Q: The target is a Rieske domain-containing protein from Pseudomonadota: MSRVEAQTMAFDPPEASPGPWIDIGAAEDLPPGTMQRYESEGQRILIANIDGTPFAVDDTCTHEDASLYMGALQGDKVKCPLHGSRFCLRDGRALDEPAEIDLVCYPARFQNSRVEIVLTPRLD

The starting antibody Fv, numbered sequentially along each chain, is: VH: QITLKESGPTLVKPTQTLTLTCTVSGFSHTGYRDNWIRQPPGKALEWLGVIDQFDTKYYNAAFMSRLTITKDNSKNQVVLTMNNMDPVDTATYYCARLDLRIFGDRLDYWGQGTLVTVSS VL: DIQMTQSPSSLSASVGDRVTITCKASQDIGDDLAWYQQKPGKAPKLLIYDASTLQTGVPDRFSGSGYGTDFTFTISSLQPEDIATYFCQQYFNIPLTFGQGTKLEIK

Predicted structure:
């Protein structure tokens, strides 16, 4: 293995260090197959529980300024209420036209029976 | 169990403002979306608009110039206000709730409806 | 707006008959389609959602199929209590839109 590959792996920070975790509610209020909306200082975030794992993305559809919370959770995808574009909740990817721009994703976890997120975007 | 009941006047004169109230009984453990829908006699249902627990609202463009949907959280009520009523607005008005515990975008809970007649 | 066109507008059938009602969307809506039953003077009752999934408590003589623009609702063996108007509703996007209904009567 080259030295560059080993050094690259050593410079990648752990996923657990992107910023402070913010408690946004009880885990029991986000059962599997449901979603919630969180808002702080004008930033709206959609959090969904997909088979026991929480995922957080921007609540604003990237095609038009629709709230994705007003749409539909369909497996690991959310569908925008205005034109039906879907986004993958795991990575934010836009799956259907007219949306072409991916959603911003945020770290999310269950910790101590709470839902926690980091408001700084995940850079993947 | 969640139940919904519409209340308000059953007769309105042309040009008057209609105010209908949907009283929600029971409990909702998660999020919800409350819709107003009407059915003119012998005709298809028409969706008027929706409001969620965060006060996010969408209206049918055909009605949005004279339509307002609001909440009164102290009374667990959703209120429809429709200005400048006309005889063509005669319909049975329903409130309906999508309960997010049941996945999908379909209307799971309906009120009994209230007939509003617009006549001189 | 997505227009929902239903056929037929009325239907007369005998107890035990197979009944079929169709619904056509003006654009591809995937499987974001529900079927409702409405009896006179009553609110609609949800029977089928996601085009083919039976709502809890609904008898299995009711079924739905379709994807995209063409959808079918079937009662496999008509019962006297099935007298009602039936209609489809799309929920692919807002505004939510409804078919005009099919009035079902017993011969």
């Amino acid at each position: 293995m080259s030295r560059v590959e080993a050094q690259t792996m050593a410079f990648d920070p752990p996923e657990a260090s992107p910023g402070p975790w913010i408690d946004i509610g009880a885990a029991e209020d986000l059962p599997p197959g449901t979603m919630q909306r969180y808002e702080s200082e004008g930033q709206r975030i959609l959090i969904a529980n997909i088979d026991g794992t929480p995922f957080a993305v921007d609540d604003t559809c990237t095609h038009e300024d629709a709230s994705l919370y007003m749409g539909a959770l369909q497996g690991d995808k959310v569908k925008c209420p205005l034109h039906g574009s879907r986004f993958c909740l795991r990575d934010g990817r836009a799956l259907d036209e007219p949306a072409e721009i991916d959603l911003v994703c945020y770290p999310a976890r269950f910790q101590n029976s709470r839902v926690e997120i980091v408001l700084t975007p995940r850079l993947d | 169990q969640i139940t919904l009941k519409e209340s308000g006047p059953t007769l309105v004169k042309p040009t008057q403002t209609l105010t209908l109230t949907c009283t929600v009984s029971g409990f909702s453990h998660t999020g919800y979306r409350d819709n107003w829908i009407r059915q003119p006699p012998g005709k298809a249902l028409e969706w008027l608009g929706v409001i969620d627990q965060f006060d996010t609202k969408y209206y049918n463009a055909a009605f949005m110039s004279r339509l307002t949907i609001t909440k009164d959280n102290s009374k667990n009520q959703v209120v429809l206000t429709m200005n400048n009523m006309d005889p063509v607005d005669t319909a049975t008005y329903y409130c309906a709730r999508l309960d997010l515990r049941i996945f999908g975008d379909r209307l799971d809970y309906w009120g009994q409806g209230t007939l509003v007649t617009v006549s001189s | 707006d997505i227009q929902m066109t239903q056929s037929p507008s009325s239907l007369s059938a005998s107890v035990g008959d197979r009944v079929t009602i169709t619904c056509k969307a003006s654009q591809d809506i995937g499987d974001d389609l529900a079927w409702y039953q409405q009896k006179p003077g009553k609110a609609p009752k949800l029977l089928i959602y996601d085009a083919s999934t039976l709502q809890t408590g609904v008898p299995d003589r009711f079924s739905g199929s379709g994807y995209g623009t063409d959808f079918t609702f079937t009662i496999s063996s008509l019962q006297p209590e099935d007298i009602a108007t039936y209609f489809c509703q799309q929920y692919f996007n807002i505004p939510l839109t409804f078919g005009q209904g099919t009035k079902l009567e017993i011969k």

A: Every structure and outcome here is a computed prediction, with no experiment to confirm it.

Q: Heavy R33 hydrogen-bonds to the backbone of target M70 and G71 and rests against M70, while heavy T56 hydrogen-bonds to target R37. Does heavy R33K with heavy T56V damage the interface?

A: Yes, predicted binding suffers badly, and the start remains the reference. The design has no reliable placement on the target. Lysine keeps the charge but lacks arginine's broad hydrogen-bonding group, and valine lacks threonine's hydroxyl, so either swap could be responsible.

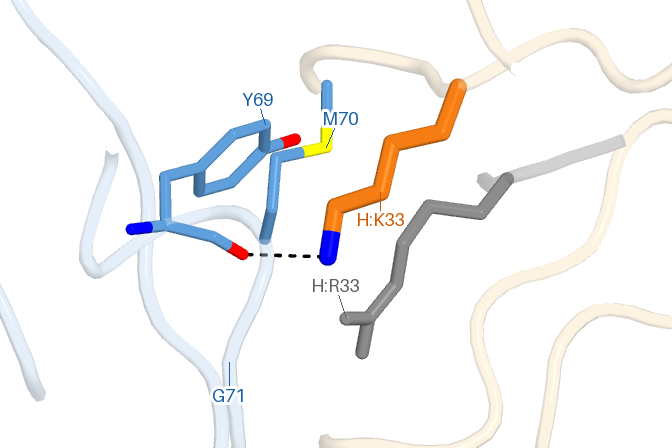
Heavy R33K is shown near target Y69, M70 and G71, with the old side chain gray, the new one orange and the target's residues blue. Here and below, any dashes link polar atoms that lie close in one sampled model; the discussion ignores those that don't recur across predictions.

Q: Heavy Y58 hydrogen-bonds to the backbone of target S67 and lies against M70. Light D32 hydrogen-bonds to target Q74 and forms a salt bridge with K79. Do heavy Y58T and light D32E make the association less stable?

A: Yes, the modelled association becomes far less stable, with no trustworthy pose to inspect. Threonine probably cannot match tyrosine's reach, and the longer glutamate may misplace its charge. This design cannot separate those effects.

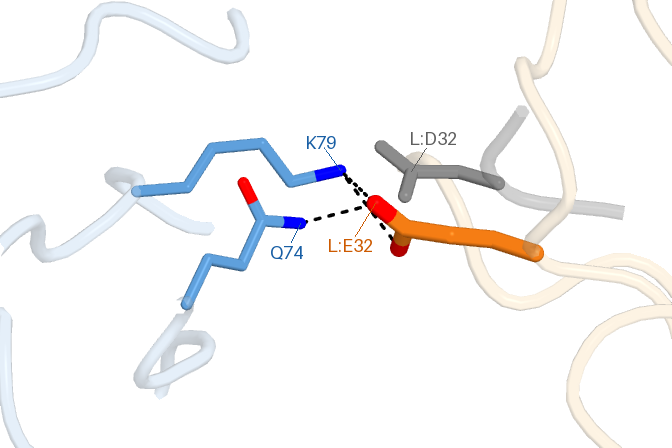
Light D32E is shown with target Q74 and K79.

Q: Heavy D52, like heavy Y58, sits against target M70. What would you expect from heavy D52R with heavy Y58R?

A: Expect much weaker binding. The prediction settles on no convincing arrangement. Long, positively charged side chains plausibly make poor neighbours for a methionine, especially with target R37 nearby.

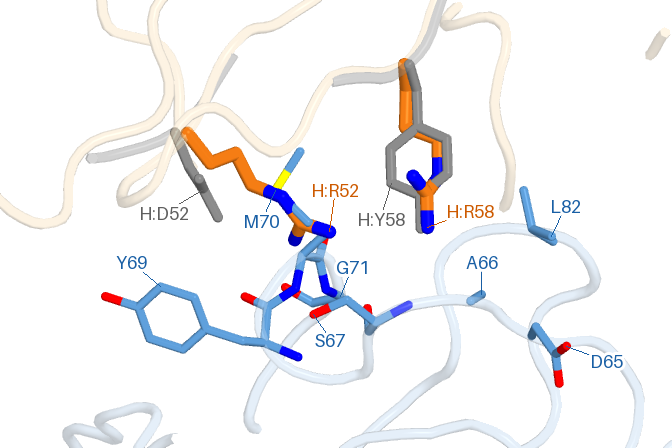
Heavy D52R and Y58R are laid onto the reference pose, near target S67, Y69 and M70.

Q: Heavy D105 only grazes target G71 and A72. Light N93 touches target L82 and hydrogen-bonds to its backbone. Compared with the reference, does a design with heavy D105R and light N93V have improved binding?

A: No, predicted binding is on a par, so the reference stays. Light V93 nestles against target P81, L82 and H83, while heavy R105 finds no lasting partner. The backbones of light Y91 and F92 also lose their hydrogen bonds to target K79, so gains and losses may cancel.

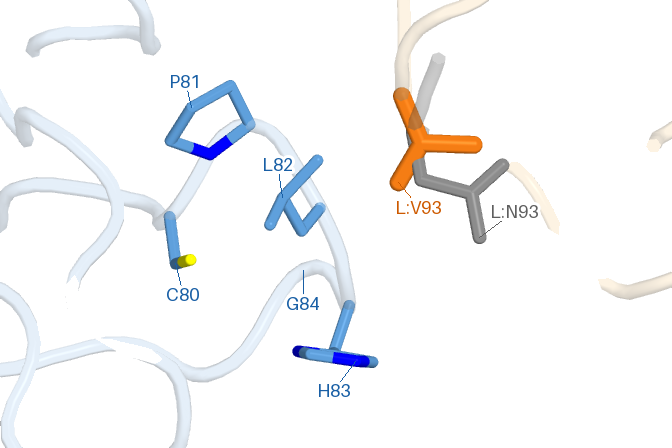
Light N93V is shown beside target P81, L82 and H83.

Q: Heavy Y58D alone replaces the CDR-H2 tyrosine that reaches target S67 and M70. Does this design still hold onto the target as well as before?

A: No, it is predicted to hold on far less well, and its position on the target is uncertain. This swap isolates heavy Y58. Aspartate is short and charged, so it probably supplies neither the ring that covers target M70 nor the reach to the S67 backbone. Losing the tyrosine could also account for the threonine and arginine designs.

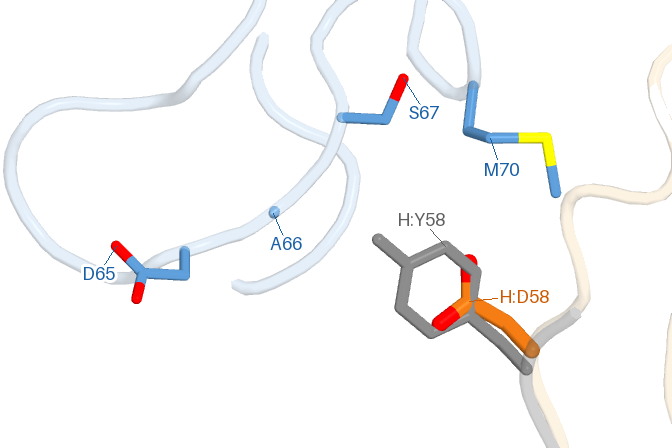
Heavy Y58D is laid onto the reference pose, beside target D65, A66, S67 and M70.

Q: Does heavy D52N, at the aspartate touching target M70, make the antibody bind better?

A: No, it binds far worse in the prediction, which gives no dependable pose. The contact with target M70 does not explain this, since asparagine is nearly the same size. The carboxylate may help organize the surrounding antibody loops, but that is an inference.

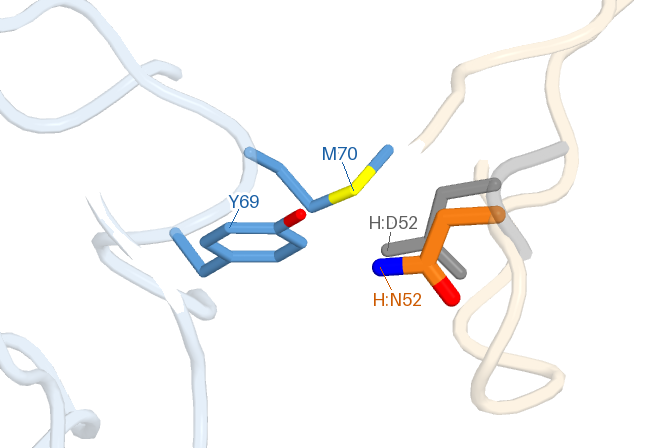
Heavy D52N is shown with target Y69 and M70.

Q: Light N93V on its own removes the CDR-L3 amide that hydrogen-bonds to the backbone of target L82. Does it damage the interface?

A: No, it is predicted to benefit binding, and this design becomes the reference. Valine gives up the hydrogen bond but fits against target P81, L82 and H83. A compact nonpolar side chain seems to suit the proline and leucine of this loop. The result also suggests that heavy D105R offsets the benefit when the two are paired.

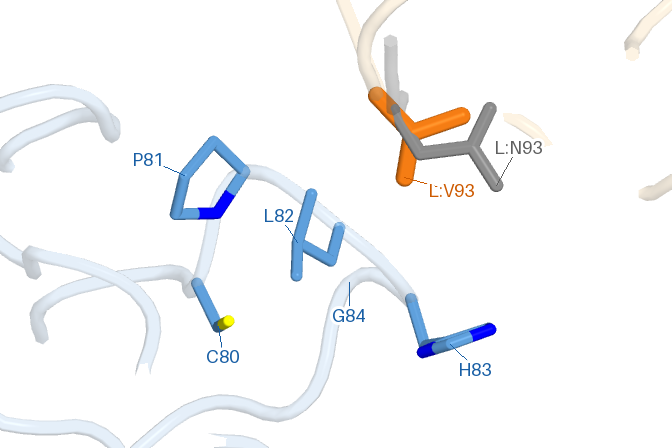
Light N93V is shown against the target stretch from C80 to G84.

Q: In this reference, heavy D105 in CDR-H3 leans on target A72. Does heavy D105Y make the association less stable?

A: No, computed stability is about the same, and the swap is not kept. The tyrosine lies against target G71 and A72, small residues that may offer a ring little extra surface to bury.

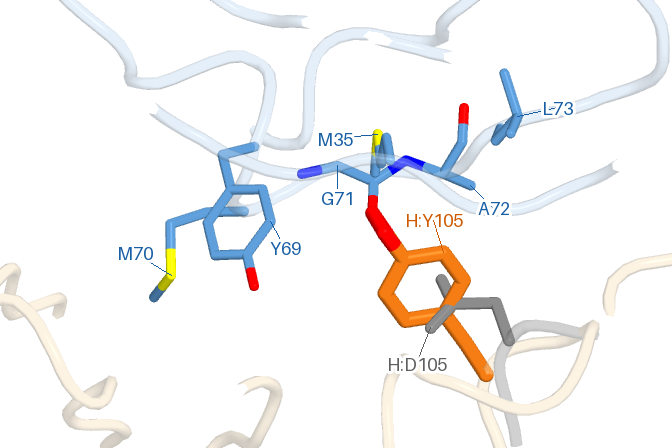
Heavy D105Y is shown with target M35 and the stretch from Y69 to L73.

Q: Heavy D52 still touches target M70, while heavy F103 has no consistent contact in the reference. What would you expect from heavy D52E with heavy F103H?

A: Expect much weaker binding. Heavy E52 forms a salt bridge with target R37 and touches Y69 and M70, but heavy Q53 and F54 lose their packing against target Y69. Heavy H103 only brushes target G33 and T34. The longer acid may disturb the fit of CDR-H2, although the histidine could share the blame. Taken with heavy D52N, this suggests that position 52 needs both aspartate's charge and its length.

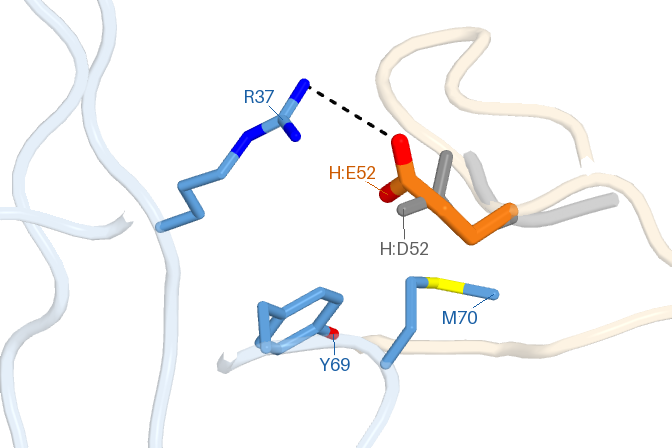
Heavy D52E is shown among target R37, Y69 and M70.

Q: Neither heavy I102 nor heavy G104 keeps regular contact with the target. Compared with the reference, does heavy I102Y with heavy G104T improve binding?

A: Yes, predicted binding improves, and both swaps join light N93V in the reference. Heavy T104 meets target M35, A72 and L73 and hydrogen-bonds to the L73 backbone, while heavy Y102 still has no stable partner. Threonine offers a methyl and a hydroxyl where glycine has no side chain, making it the likelier contributor, though neither swap is tested alone.

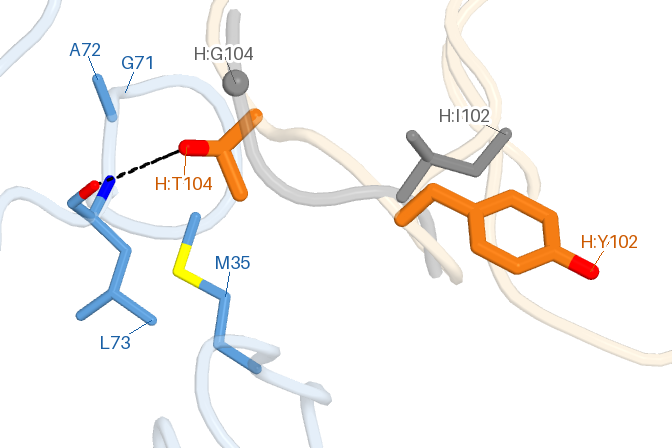
Heavy G104T and I102Y are shown near target M35, A72 and L73, with the old binder laid onto the new pose.

Q: Heavy T56 now touches target M70 as well as bonding to R37. Heavy Y58 bonds to the backbone of target S67 and contacts M70 and L82. With heavy T56L and heavy Y58H, does the antibody hold on as well as before?

A: No, it is modelled to hold on less well, so neither is kept. Heavy L56 rests against target R37 and M70, and heavy H58 against target M70 and L82, but the hydrogen bonds at these positions disappear. Heavy T104 also loses its packing with target M35 and A72 and its bond to L73. Packing alone apparently cannot replace well-placed hydroxyls, though each swap's share is unknown.

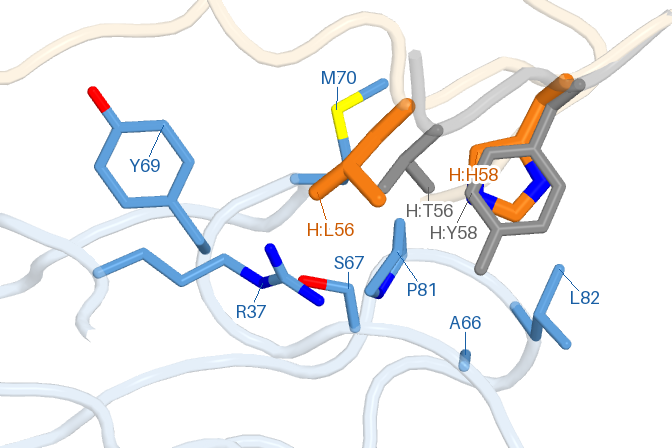
Heavy T56L and Y58H are shown with target R37, S67, M70 and L82.

Q: Heavy G31 in CDR-H1 just skims target Y69, and heavy D105 now has no persistent contact. Do heavy G31S and heavy D105Y make the antibody bind better?

A: Yes, predicted binding goes up, and this becomes the reference. Heavy S31 only grazes target Q36 and Y69, but heavy Y105 presses against target M70 and hydrogen-bonds to its backbone. Heavy F103 gains packing with target T34, M35 and Y69. In exchange, heavy R33 loses its bond to the target M70 backbone, heavy L100 leaves target Y69, and heavy T104 leaves target M35.

Heavy D105Y alone is neutral in the earlier reference, so its effect may depend on the neighbouring swaps reshaping CDR-H3. A contribution from the serine cannot be excluded.

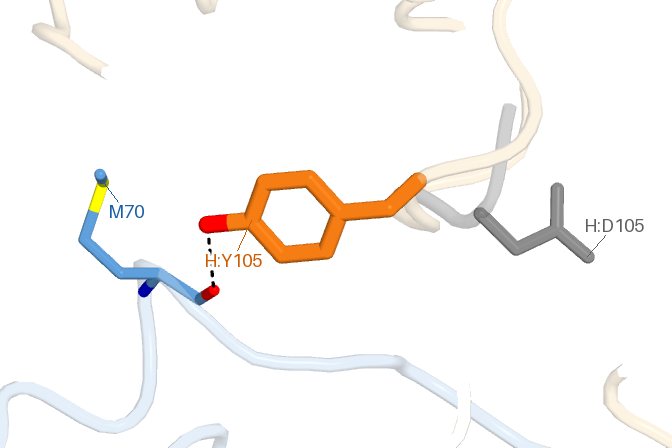
Heavy D105Y is shown beside target M70.

Q: Light I94 contacts target P81 and L82, and its backbone hydrogen-bonds to that of P81. Does light I94L damage the interface?

A: No, binding is predicted to hold, and the reference is unchanged. Leucine keeps the bond and the packing with target P81, although it no longer rests on L82. A main-chain bond needs no particular side chain, which may explain why a similar nonpolar residue is tolerated.

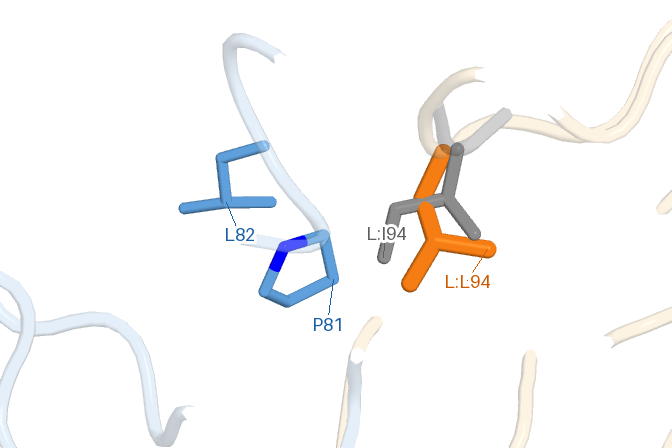
Light I94L is shown with target P81 and L82.

Q: Heavy F103 lies against target T34, M35 and Y69 and shares a backbone hydrogen bond with L73, while heavy Y105 touches and bonds to target M70. Do heavy F103E and heavy Y105L make the association less stable?

A: Yes, the computed association becomes less stable, and the reference stands. Heavy E103 makes only glancing contact with target G33, L73, Q74 and G75, and heavy L105 sits against target A72. Heavy R33 regains its bond to the target M70 backbone and heavy L100 returns to target Y69. That apparently fails to make up for the lost aromatic contacts, though the design cannot show which ring matters more.

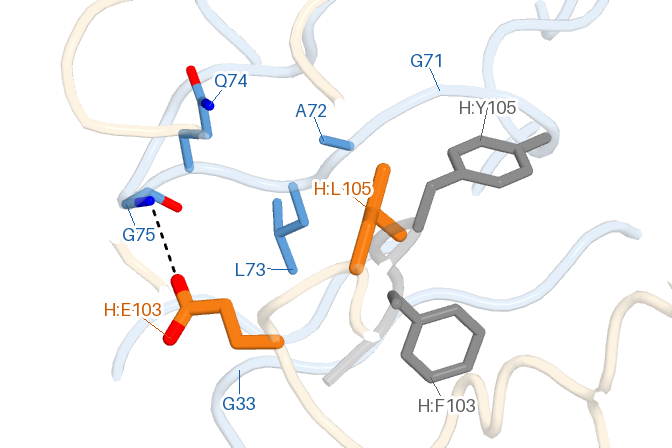
Heavy F103E and Y105L are shown near target G33, A72, L73 and Q74, with the old binder laid onto the new pose.

Q: Which design is best overall?

A: It is the one with light N93V and heavy G31S, I102Y, G104T and D105Y. It is predicted to bind far better than the start, with a confidently modelled interface. Its sequence is: VH: QITLKESGPTLVKPTQTLTLTCTVSGFSHTSYRDNWIRQPPGKALEWLGVIDQFDTKYYNAAFMSRLTITKDNSKNQVVLTMNNMDPVDTATYYCARLDLRYFTYRLDYWGQGTLVTVSS VL: DIQMTQSPSSLSASVGDRVTITCKASQDIGDDLAWYQQKPGKAPKLLIYDASTLQTGVPDRFSGSGYGTDFTFTISSLQPEDIATYFCQQYFVIPLTFGQGTKLEIK

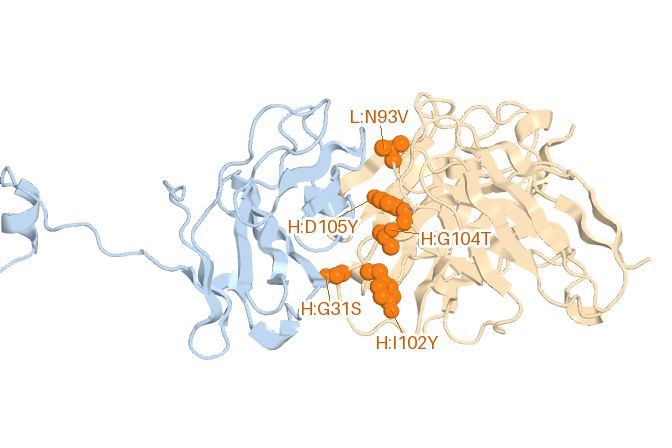
The whole final complex is shown with the target pale blue, the binder pale orange and the side chains that differ from the start as orange spheres.

Q: What does this target want from a binder?

A: The predictions favor surrounding target Y69 and M70 with close packing while hydrogen-bonding to the nearby backbone. Heavy R33, Y58 and Y105 do both, and heavy V50, D52, Q53 and F54 complete the enclosure, with the hydroxyl of heavy T56 reaching target R37. The clearest evidence is for keeping aspartate at heavy 52 and tyrosine at heavy 58.

In CDR-H3, they favor aromatic rings at heavy 103 and 105, in a loop that also carries Y102 and T104, although that support comes from paired swaps. On the light chain, they favor a short acid at 32 and the F92 backbone facing target K79, with valine at 93 and isoleucine or leucine at 94 against the target loop around P81.

They argue against trading the hydrogen bonds of heavy 56 and 58 for packing alone, or removing the rings at heavy 103 and 105 together. Even conservative swaps around target M70 call for caution, since designs containing heavy R33K, D52N or D52E are all predicted to bind far worse.